The target is a NADAR domain-containing protein from Agaricomycetes incertae sedis.

Target sequence: MAAFIQNILVVLPGFSSAETTHHPSSTVGSGDPIYFFDSDKPYFEFTNFSDHIVEYHDLIYPTAEHLFQAFKFMDTDPALAERIRRLPTARMAQQEARKQAHRQRPDWLNVNVSMMDKVLKRKFSQHRSLRHMLRNTGSRELIEDSPIDSFWGIGSDGRGRNELGKALMRLREGLQARRRH

Starting minibinder sequence: MEEELTEEELEERKRKRLKRAADYMKGSPPHQQKQVREYLKETDKDISDSDADDRKDVLWLEEND

Here is the predicted structure of the unmutated complex.
Amino acid sequence: MAAFIQNILVVLPGFSSAETTHHPSSTVGSGDPIYFFDSDKPYFEFTNFSDHIVEYHDLIYPTAEHLFQAFKFMDTDPALAERIRRLPTARMAQQEARKQAHRQRPDWLNVNVSMMDKVLKRKFSQHRSLRHMLRNTGSRELIEDSPIDSFWGIGSDGRGRNELGKALMRLREGLQARRRH
Amino acid sequence: MEEELTEEELEERKRKRLKRAADYMKGSPPHQQKQVREYLKETDKDISDSDADDRKDVLWLEEND
């Protein structure tokens, strides 16, 4: 339930049986891409919809999605941002923000990626298991396999921008650059 | 330097986190209360553990928002 009502690509969610081969990739430091999206598969935790609390400015947001959607309104309509924060589910937060899009900050399309970076920095600063999981992906490509979202994920044709995956990989690079030797 | 927290700073972080969690859990359904309690256990370990490299990662992430 990470996206819209059209989550059809996950009807038969299996792991790729391709992982049964014992041959490593030909490129050290590179592995098979990680596709993430479905709540019943590995790496769902990288989506904004996982049950990971994010604290921001002394308030708790139930998921990264709540905070991300609240950012659309936080400065221009704080009452709406607060209502979104208190909604029971990430899906409801997303739906409400979509319904109220005419009220969002006017520069949202200019800052949406940087705001996602901010959400992810907070999420990963506050959840050690997520930092370890992200570091352990090494240099593998991270791909949000959303059948619907072609901006944050790769969309139904696989040609989407994958901006969420790119943001996660930027965050991973920062963590790796600060490692001790 | 600023990349290492004193014991007093660690205790203040714990205190603030507990207060925010308590405030949120008022009026929250049981599932969300459980979610918050599990969050508190995880973040307390991440901040108070002796893993200095992980604490530095946390501080770096917080300063770059």
């Amino acid at each position: 339930m990470a996206a819209f009502i059209q989550n059809i690509l996950v009807v038969l969610p299996g792991f790729s049986s391709a992982e049964t081969t014992h041959h490593p990739s030909s490129t050290v430091g590179s592995g098979d891409p990680i596709y993430f999206f479905d709540s019943d598969k590995p790496y769902f935790e990288f989506t904004n919809f996982s049950d990971h609390i994010v604290e921001y400015h002394d308030l708790i947001y139930p998921t990264a999605e709540h905070l991300f959607q609240a950012f659309k309104f936080m400065d221009t309509d704080p009452a709406l941002a607060e209502r979104i924060r208190r909604l029971p589910t990430a899906r409801m937060a997303q739906q409400e923000a979509r319904k109220q899009a005419h009220r969002q900050r006017p520069d949202w399309l200019n800052v949406n990626v940087s705001m996602m970076d901010k959400v992810l920095k907070r999420k990963f600063s506050q959840h050690r298991s997520l930092r370890h999981m992200l570091r352990n992906t090494g240099s593998r490509e991270l791909i949000e396999d959303s059948p619907i979202d072609s901006f944050w994920g790769i969309g139904s044709d696989g040609r989407g921008r994958n901006e969420l995956g790119k943001a996660l990989m930027r965050l991973r690079e920062g963590l790796q650059a600060r490692r001790r030797h | 330097m600023e990349e290492e927290l004193t014991e007093e700073e660690l205790e203040e972080r714990k205190r603030k986190r507990l207060k925010r969690a308590a405030d949120y859990m008022k009026g929250s359904p049981p599932h969300q209360q459980k979610q918050v309690r599990e969050y508190l256990k995880e973040t307390d370990k991440d901040i108070s553990d002796s893993d200095a490299d992980d604490r530095k990662d946390v501080l770096w992430l917080e300063e770059n928002d």

All structures and binding effects described here are computed predictions that experiments would need to confirm.

## Round 1: E42S

In the model, E42S appears to be neutral for binding. Glu42, on the binder's second helix, hydrogen bonds to the backbone of target Ser129, while the shorter serine makes no steady contact. That bond seems dispensable, and the starting design remains the current lead.

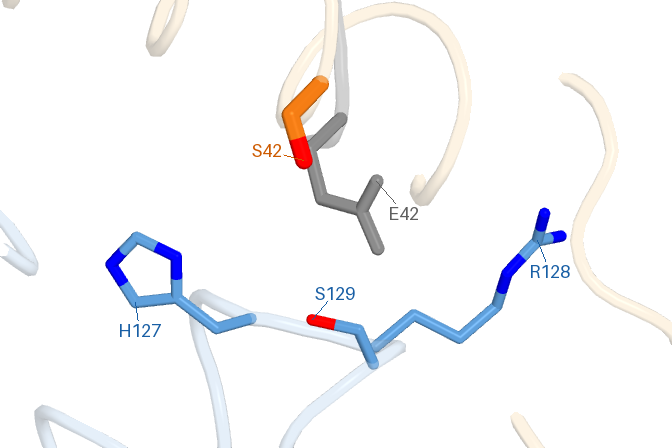
E42S near target His127, Arg128 and Ser129, with the old side chain in gray, the new one in orange and target residues in blue. These views use one predicted model apiece and draw its polar contacts as dashes; the text goes by what most predictions agree on, which may be fewer bonds.

## Round 2: E62M

E62M is predicted to fall far short of the current lead. Glu62, on the binder's third helix, only grazes target Ser125. With methionine there, the model finds no reliable binding arrangement, a loss that so faint a contact does not explain. Glutamate stays.

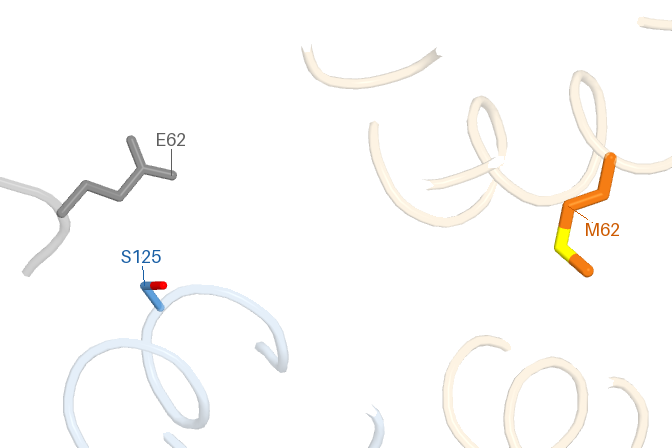
E62M beside target Ser125, with the variant laid onto the earlier design's pose.

## Round 3: T43V/D46E

The thing to know about T43V/D46E is that it strengthens the predicted interaction. On the binder's second helix, Thr43 brushes target Gln126, whereas valine has no steady partner. Like the aspartate before it, Glu46 packs against target Arg128 and forms a salt bridge with Arg131, though the hydrogen bond to the Arg128 backbone is gone.

Glutamate keeps the negative charge that suits these arginines and generally favors a helix more than aspartate does. That may help, but neither mutation is tested alone. The pair becomes part of the current lead.

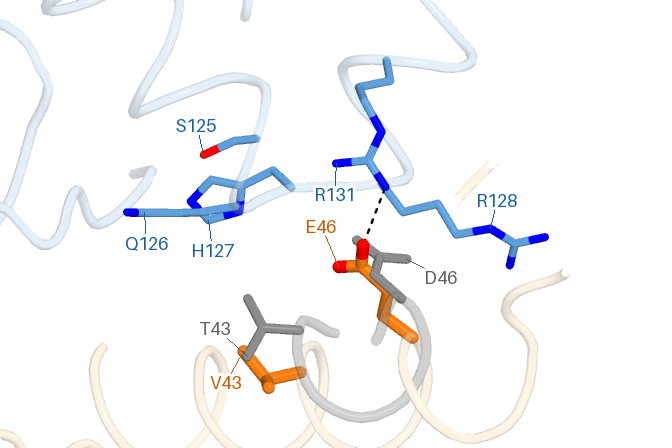
T43V/D46E near target Gln126, Arg128 and Arg131.

## Round 4: S28F

Built from the current lead, the S28F variant is predicted to be much the weaker binder. Ser28, in a binder loop, hydrogen bonds to target Arg86. Phenylalanine has no hydroxyl to do this and finds no lasting contact of its own. The loop probably suits a small polar residue better than a bulky ring, so serine is kept.

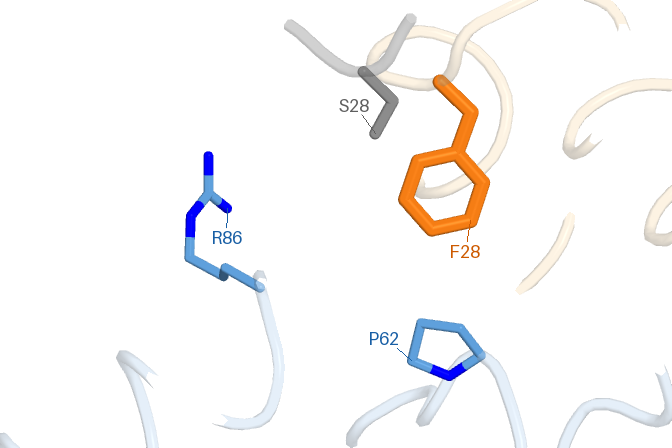
S28F near target Pro62 and Arg86.

## Round 5: V36I

For V36I, the computed verdict on binding is a large improvement. Val36, on the binder's second helix, packs against Ile53 in a target loop, yet the larger isoleucine makes only glancing contact with it.

Other contacts shift. Binder Arg17 now packs against target Glu55 and Gln126, and binder Gln35 against target Asp51, while binder Tyr39 lets go of target Glu55. The extra methylene may help by adjusting how the helices sit, since direct contact does not account for the gain. V36I joins the current lead.

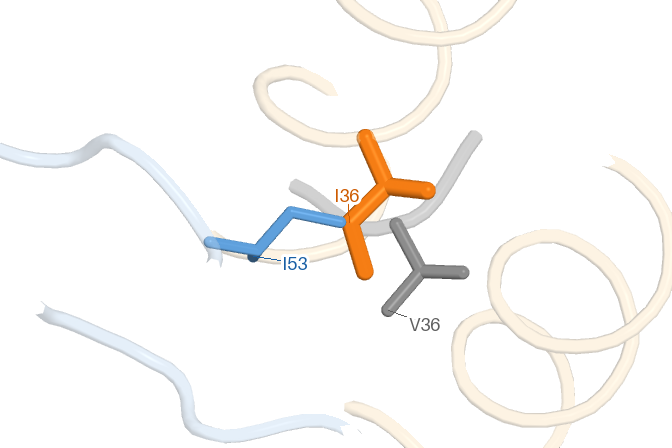
V36I beside target Ile53.

## Round 6: D23E/Q32L

According to the model, D23E/Q32L severely compromises binding. Position 23, on the binder's first helix, has no steady target contact with either acid. On the second helix, Gln32 skims target Pro62, and leucine packs against both Pro62 and Pro88.

Leucine is a reasonable chemical match for proline rings, but binder Arg17, Tyr39 and Glu42 lose contacts with target Gln126 and Ser129. A new local contact need not improve the whole interface. The pair is set aside.

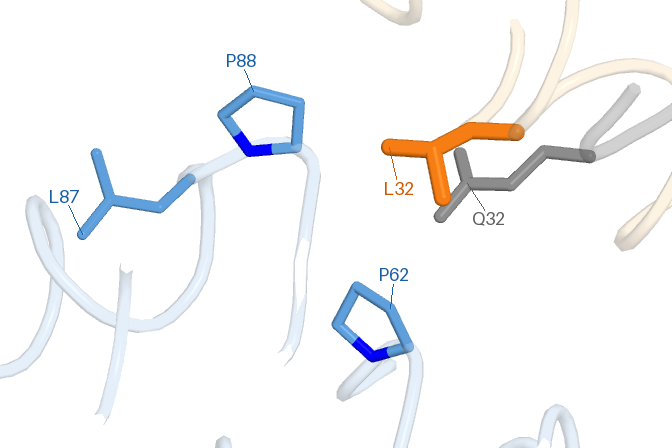
Q32L near target Pro62, Leu87 and Pro88.

## Round 7: W60M

W60M underperforms the current lead by a wide margin in the prediction. Trp60, on the binder's third helix, lies across a helical target surface formed by Lys121, Leu171, Gly174, Leu175 and Arg178. Its broad ring can cover both leucines and the hydrocarbon stems of the basic residues. Methionine holds no steady contact there, so it apparently gives up this packing without supplying a substitute. Tryptophan is retained.

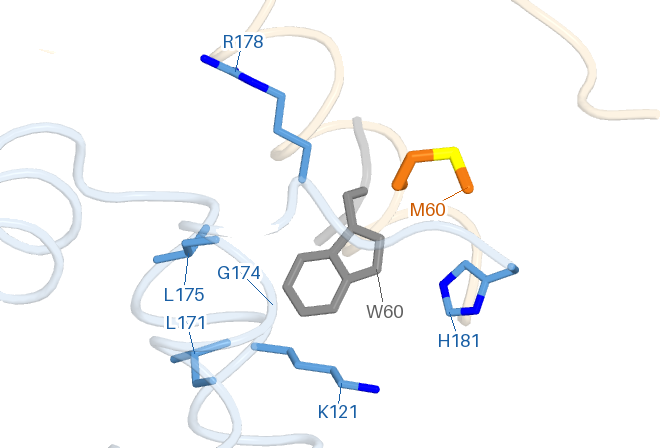
W60M near target Lys121, Leu171, Gly174, Leu175 and Arg178.

## Round 8: D23E/W60D

D23E/W60D leaves the predicted interaction about as strong as before. Binder Glu23 again has no steady partner. Asp60 loses the tryptophan's packing but forms a salt bridge with target Arg178, which also picks up contacts from binder Lys56 and Asp57.

Charge pairing may compensate for the missing ring in a way that methionine cannot. D23E is tolerated here, which points toward Q32L as the likelier problem in round 6. The current lead is unchanged.

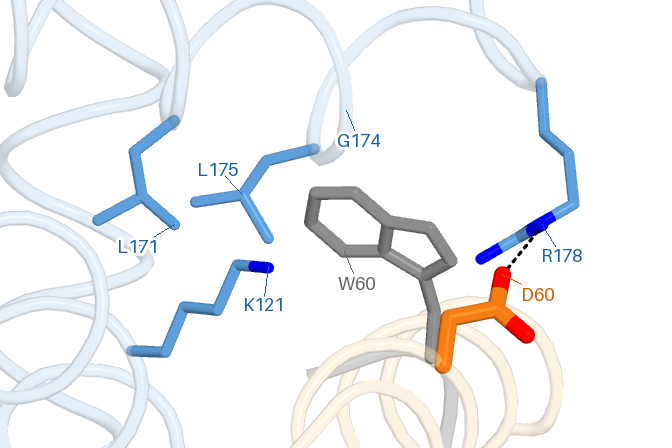
W60D near target Leu171, Leu175 and Arg178.

## Round 9: E42K

The E42K variant is modelled as neither stronger nor weaker than the current lead. In that design, binder Glu42 hydrogen bonds to target Ser129 and the backbone of Arg128. Lysine bonds to target His127 instead. Since both serine and a charge reversal are tolerated, position 42 appears to demand little. Glutamate carries forward.

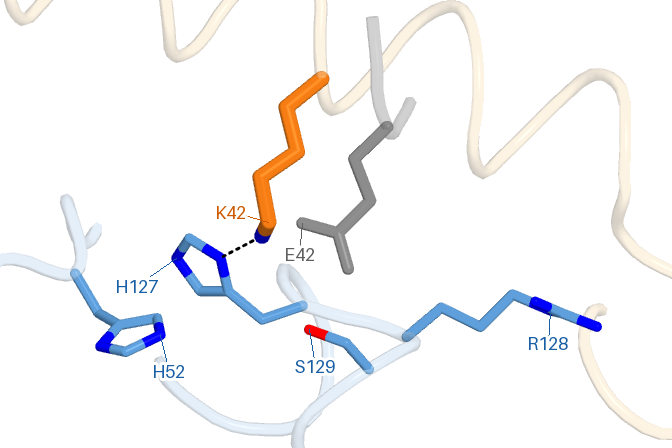
E42K near target His127, Arg128 and Ser129.

## Round 10: R20A/Q35R

With R20A/Q35R, predicted binding holds steady. Arg20, on the binder's first helix, forms salt bridges with target Glu55 and Asp58. Alanine loses these but packs against target Asp58, Leu59 and Ile60.

On the binder's second helix, Gln35 packs against target Asp51 and hydrogen bonds to its backbone. Arginine forms a salt bridge with Asp51 and also reaches target Ile53 and Pro62. A gain at one position could be offsetting a loss at the other, but the pair cannot show this. Neither mutation is adopted.

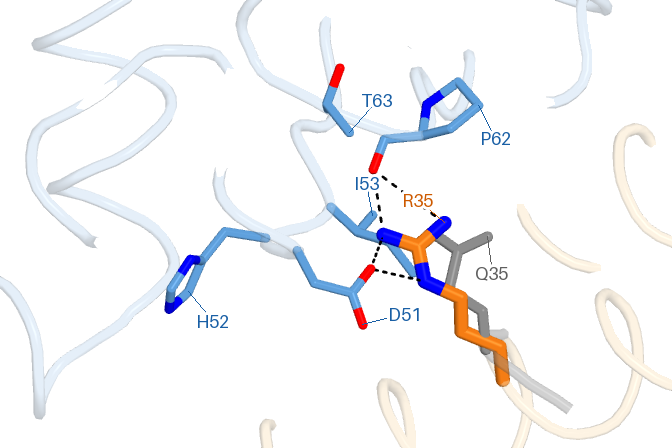
Q35R near target Asp51, Ile53 and Pro62, with the old binder laid onto the new pose.

## Round 11: A21L

In the calculation, A21L appears to damage binding badly. Ala21, on the binder's first helix, lightly touches target Ile53 and Ile60. Leucine packs against the target's strand residues Glu55 and Ile60, while neighboring binder Arg20 loses its packing on Ile60. The bigger side chain may crowd a close approach and put hydrocarbon beside an acid. Alanine stays.

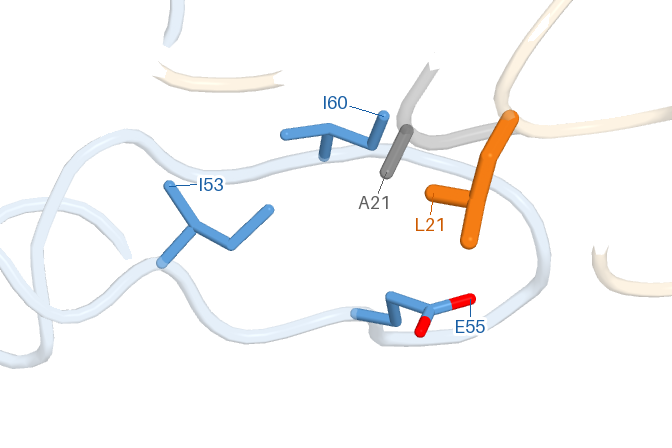
A21L near target Ile53, Glu55 and Ile60.

## Round 12: Q35Y

Against the current lead, Q35Y ranks far lower in predicted binding. Tyrosine packs against Asp51 and His52 in the target loop but lacks glutamine's hydrogen bond to the Asp51 backbone. Binder Arg17 and Arg20 also lose some packing. A flexible hydrogen-bond donor, such as glutamine or arginine, may suit this loop better than a stiff ring. The mutation is dropped.

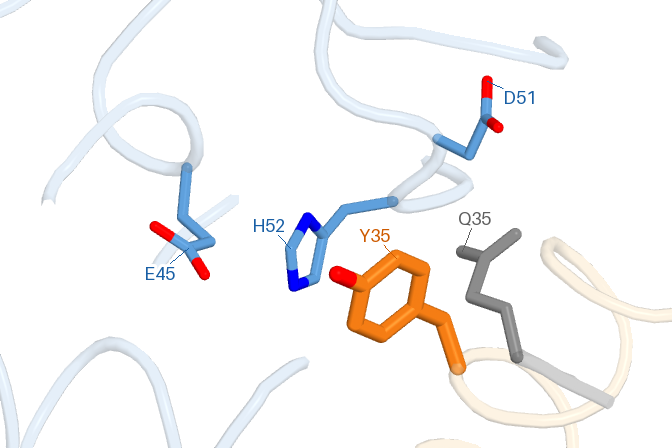
Q35Y near target Asp51 and His52, with the old binder laid onto the new pose.

## Round 13: W60D

On its own, W60D has no clear effect on the predicted interaction. As in round 8, binder Asp60 trades broad packing for a salt bridge with target Arg178, and binder Lys56 packs against that arginine. The similar result suggests that D23E contributed little, and that this site accepts either a large ring or a complementary charge. The current lead keeps Trp60.

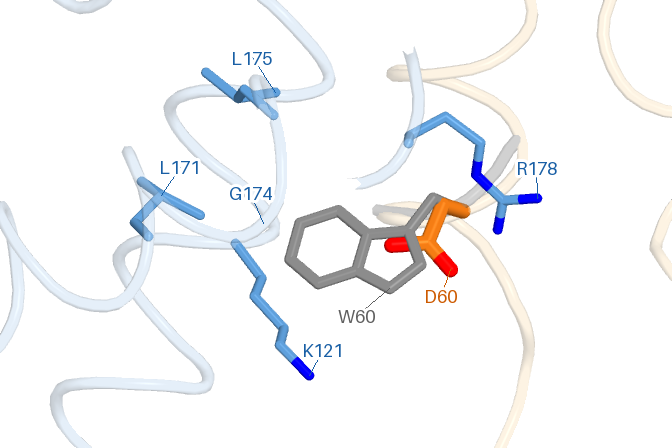
W60D beside target Arg178, with Lys121, Leu171 and Leu175 also drawn.

## Round 14: V58M

Made from the current lead, the V58M variant is expected to bind far more weakly. Val58, on the binder's third helix, packs against target Arg131, the salt-bridge partner of binder Glu46 and Asp54. Methionine contacts target Ser125 instead. A compact side chain may fit against Arg131 better than a long, flexible one, and valine is kept.

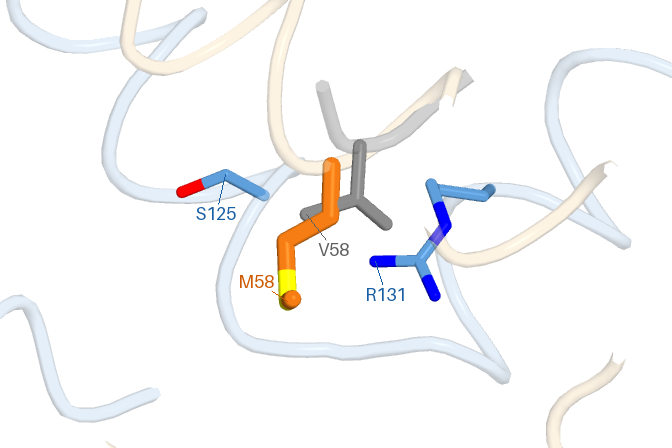
V58M near target Ser125 and Arg131.

## Round 15: D57S

The modelled verdict for D57S is much worse binding. Asp57, on the binder's third helix, forms salt bridges with target Arg135 and Arg179 and packs against Leu175. Serine manages only a hydrogen bond to Arg135. Removing the negative charge from this cluster of arginines is the likely cost, so aspartate remains.

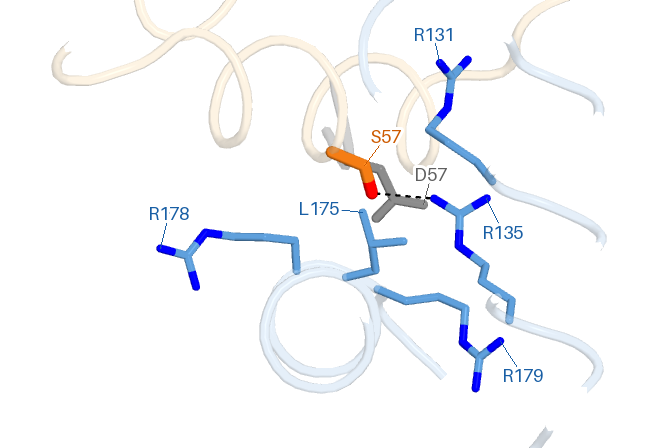
D57S near target Arg135, Leu175 and Arg179.

## Round 16: E62D

By the model's estimate, E62D sharply reduces binding. In the current lead, binder Glu62 packs against target Ser125. Aspartate hydrogen bonds to that serine and adds a salt bridge with target Arg122, so the local contacts do not explain the decline. Methionine keeps roughly the length and aspartate keeps the charge, yet both fare poorly. The position may need both features, and glutamate stays.

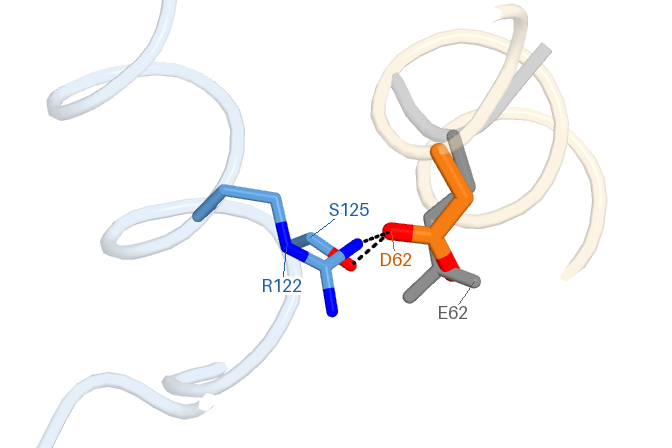
E62D near target Arg122 and Ser125.

## Round 17: Y39S/D57W

Y39S/D57W is predicted to trail the current lead by a long way. Tyr39, on the binder's second helix, packs against target Ile53 and His127 and hydrogen bonds to the Gln126 backbone. Serine contacts only Ile53, through packing and a backbone hydrogen bond.

Binder Trp57 packs against target Arg131, Arg135 and Leu175 but cannot form the aspartate's salt bridges. That fits the charge requirement suggested by D57S, although Y39S may share the blame. Both mutations are discarded.

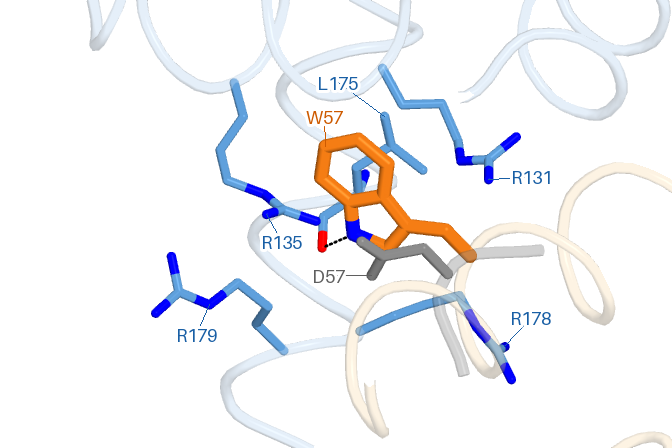
D57W near target Arg131, Arg135, Leu175 and Arg179.

## Round 18: Q35L/Y39M

Q35L/Y39M weakens the predicted interaction with the target. Binder Leu35 still packs against target Asp51, and binder Met39 against target Ile53 and His127. However, neither can make the original hydrogen bonds to the backbones of target Asp51 and Gln126. Packing alone seems insufficient, though the cost cannot be assigned to either mutation. The current lead stands.

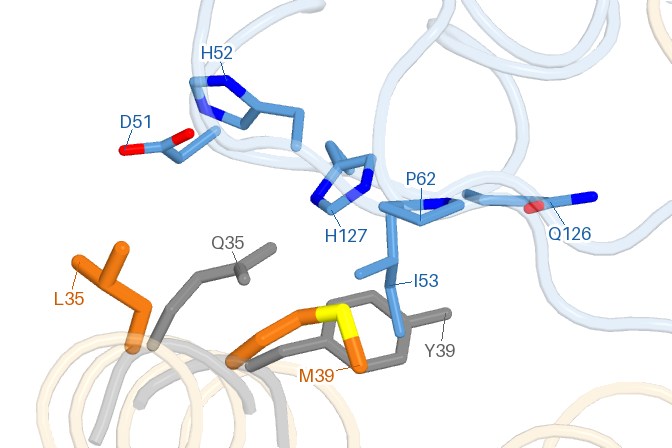
Q35L/Y39M near target Asp51, Ile53, Gln126 and His127.

## What the target wants from a binder

The best design is the round 5 lead, carrying V36I/T43V/D46E. It has a confidently modelled interface and is predicted to bind far better than the starting design.

Final sequence: MEEELTEEELEERKRKRLKRAADYMKGSPPHQQKQIREYLKEVDKEISDSDADDRKDVLWLEEND

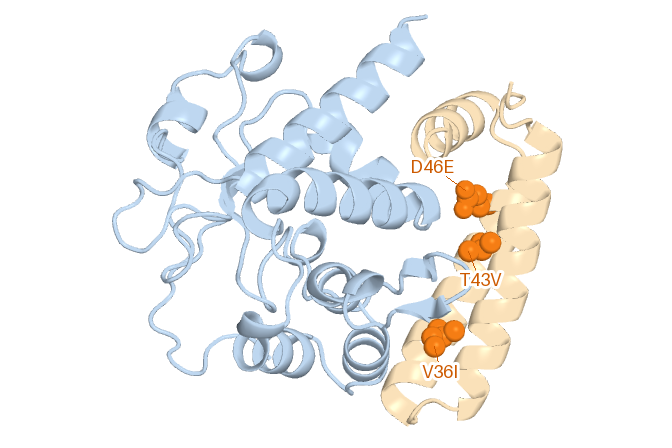
The final complex, with the target in pale blue, the binder in pale orange and side chains that differ from the start as orange spheres.

The predictions favor an acidic binder surface against the target's arginine-rich helices. Binder Glu46, Asp49, Asp54, Asp57 and Asp65 pair with the patch formed by target Arg122, Arg128, Arg131, Arg135 and Arg179, and the evidence for needing a charge is clearest at position 57. Nearby, the models prefer compact Val58 and full-length Glu62, and accept tryptophan or aspartate at position 60. Binder Leu61 packs against target Phe124, Leu171 and Leu175, though it is never varied.

At the target's strands and loops, binder Arg17 and Arg20 meet the acidic patch of Glu55 and Asp58, although Arg20 can be replaced when Q35R accompanies the change. Here the predictions favor small residues at binder positions 21 and 28, isoleucine at 36, and side chains at 35 and 39 that both pack and donate hydrogen bonds. Position 42 is permissive.

The models argue against adding bulk at binder positions 21 and 28, a ring at 35, a neutral residue at 57, or methionine at 58, 60 or 62. They also caution against judging a mutation by its new contacts alone, since several variants gain contacts and still lose predicted affinity.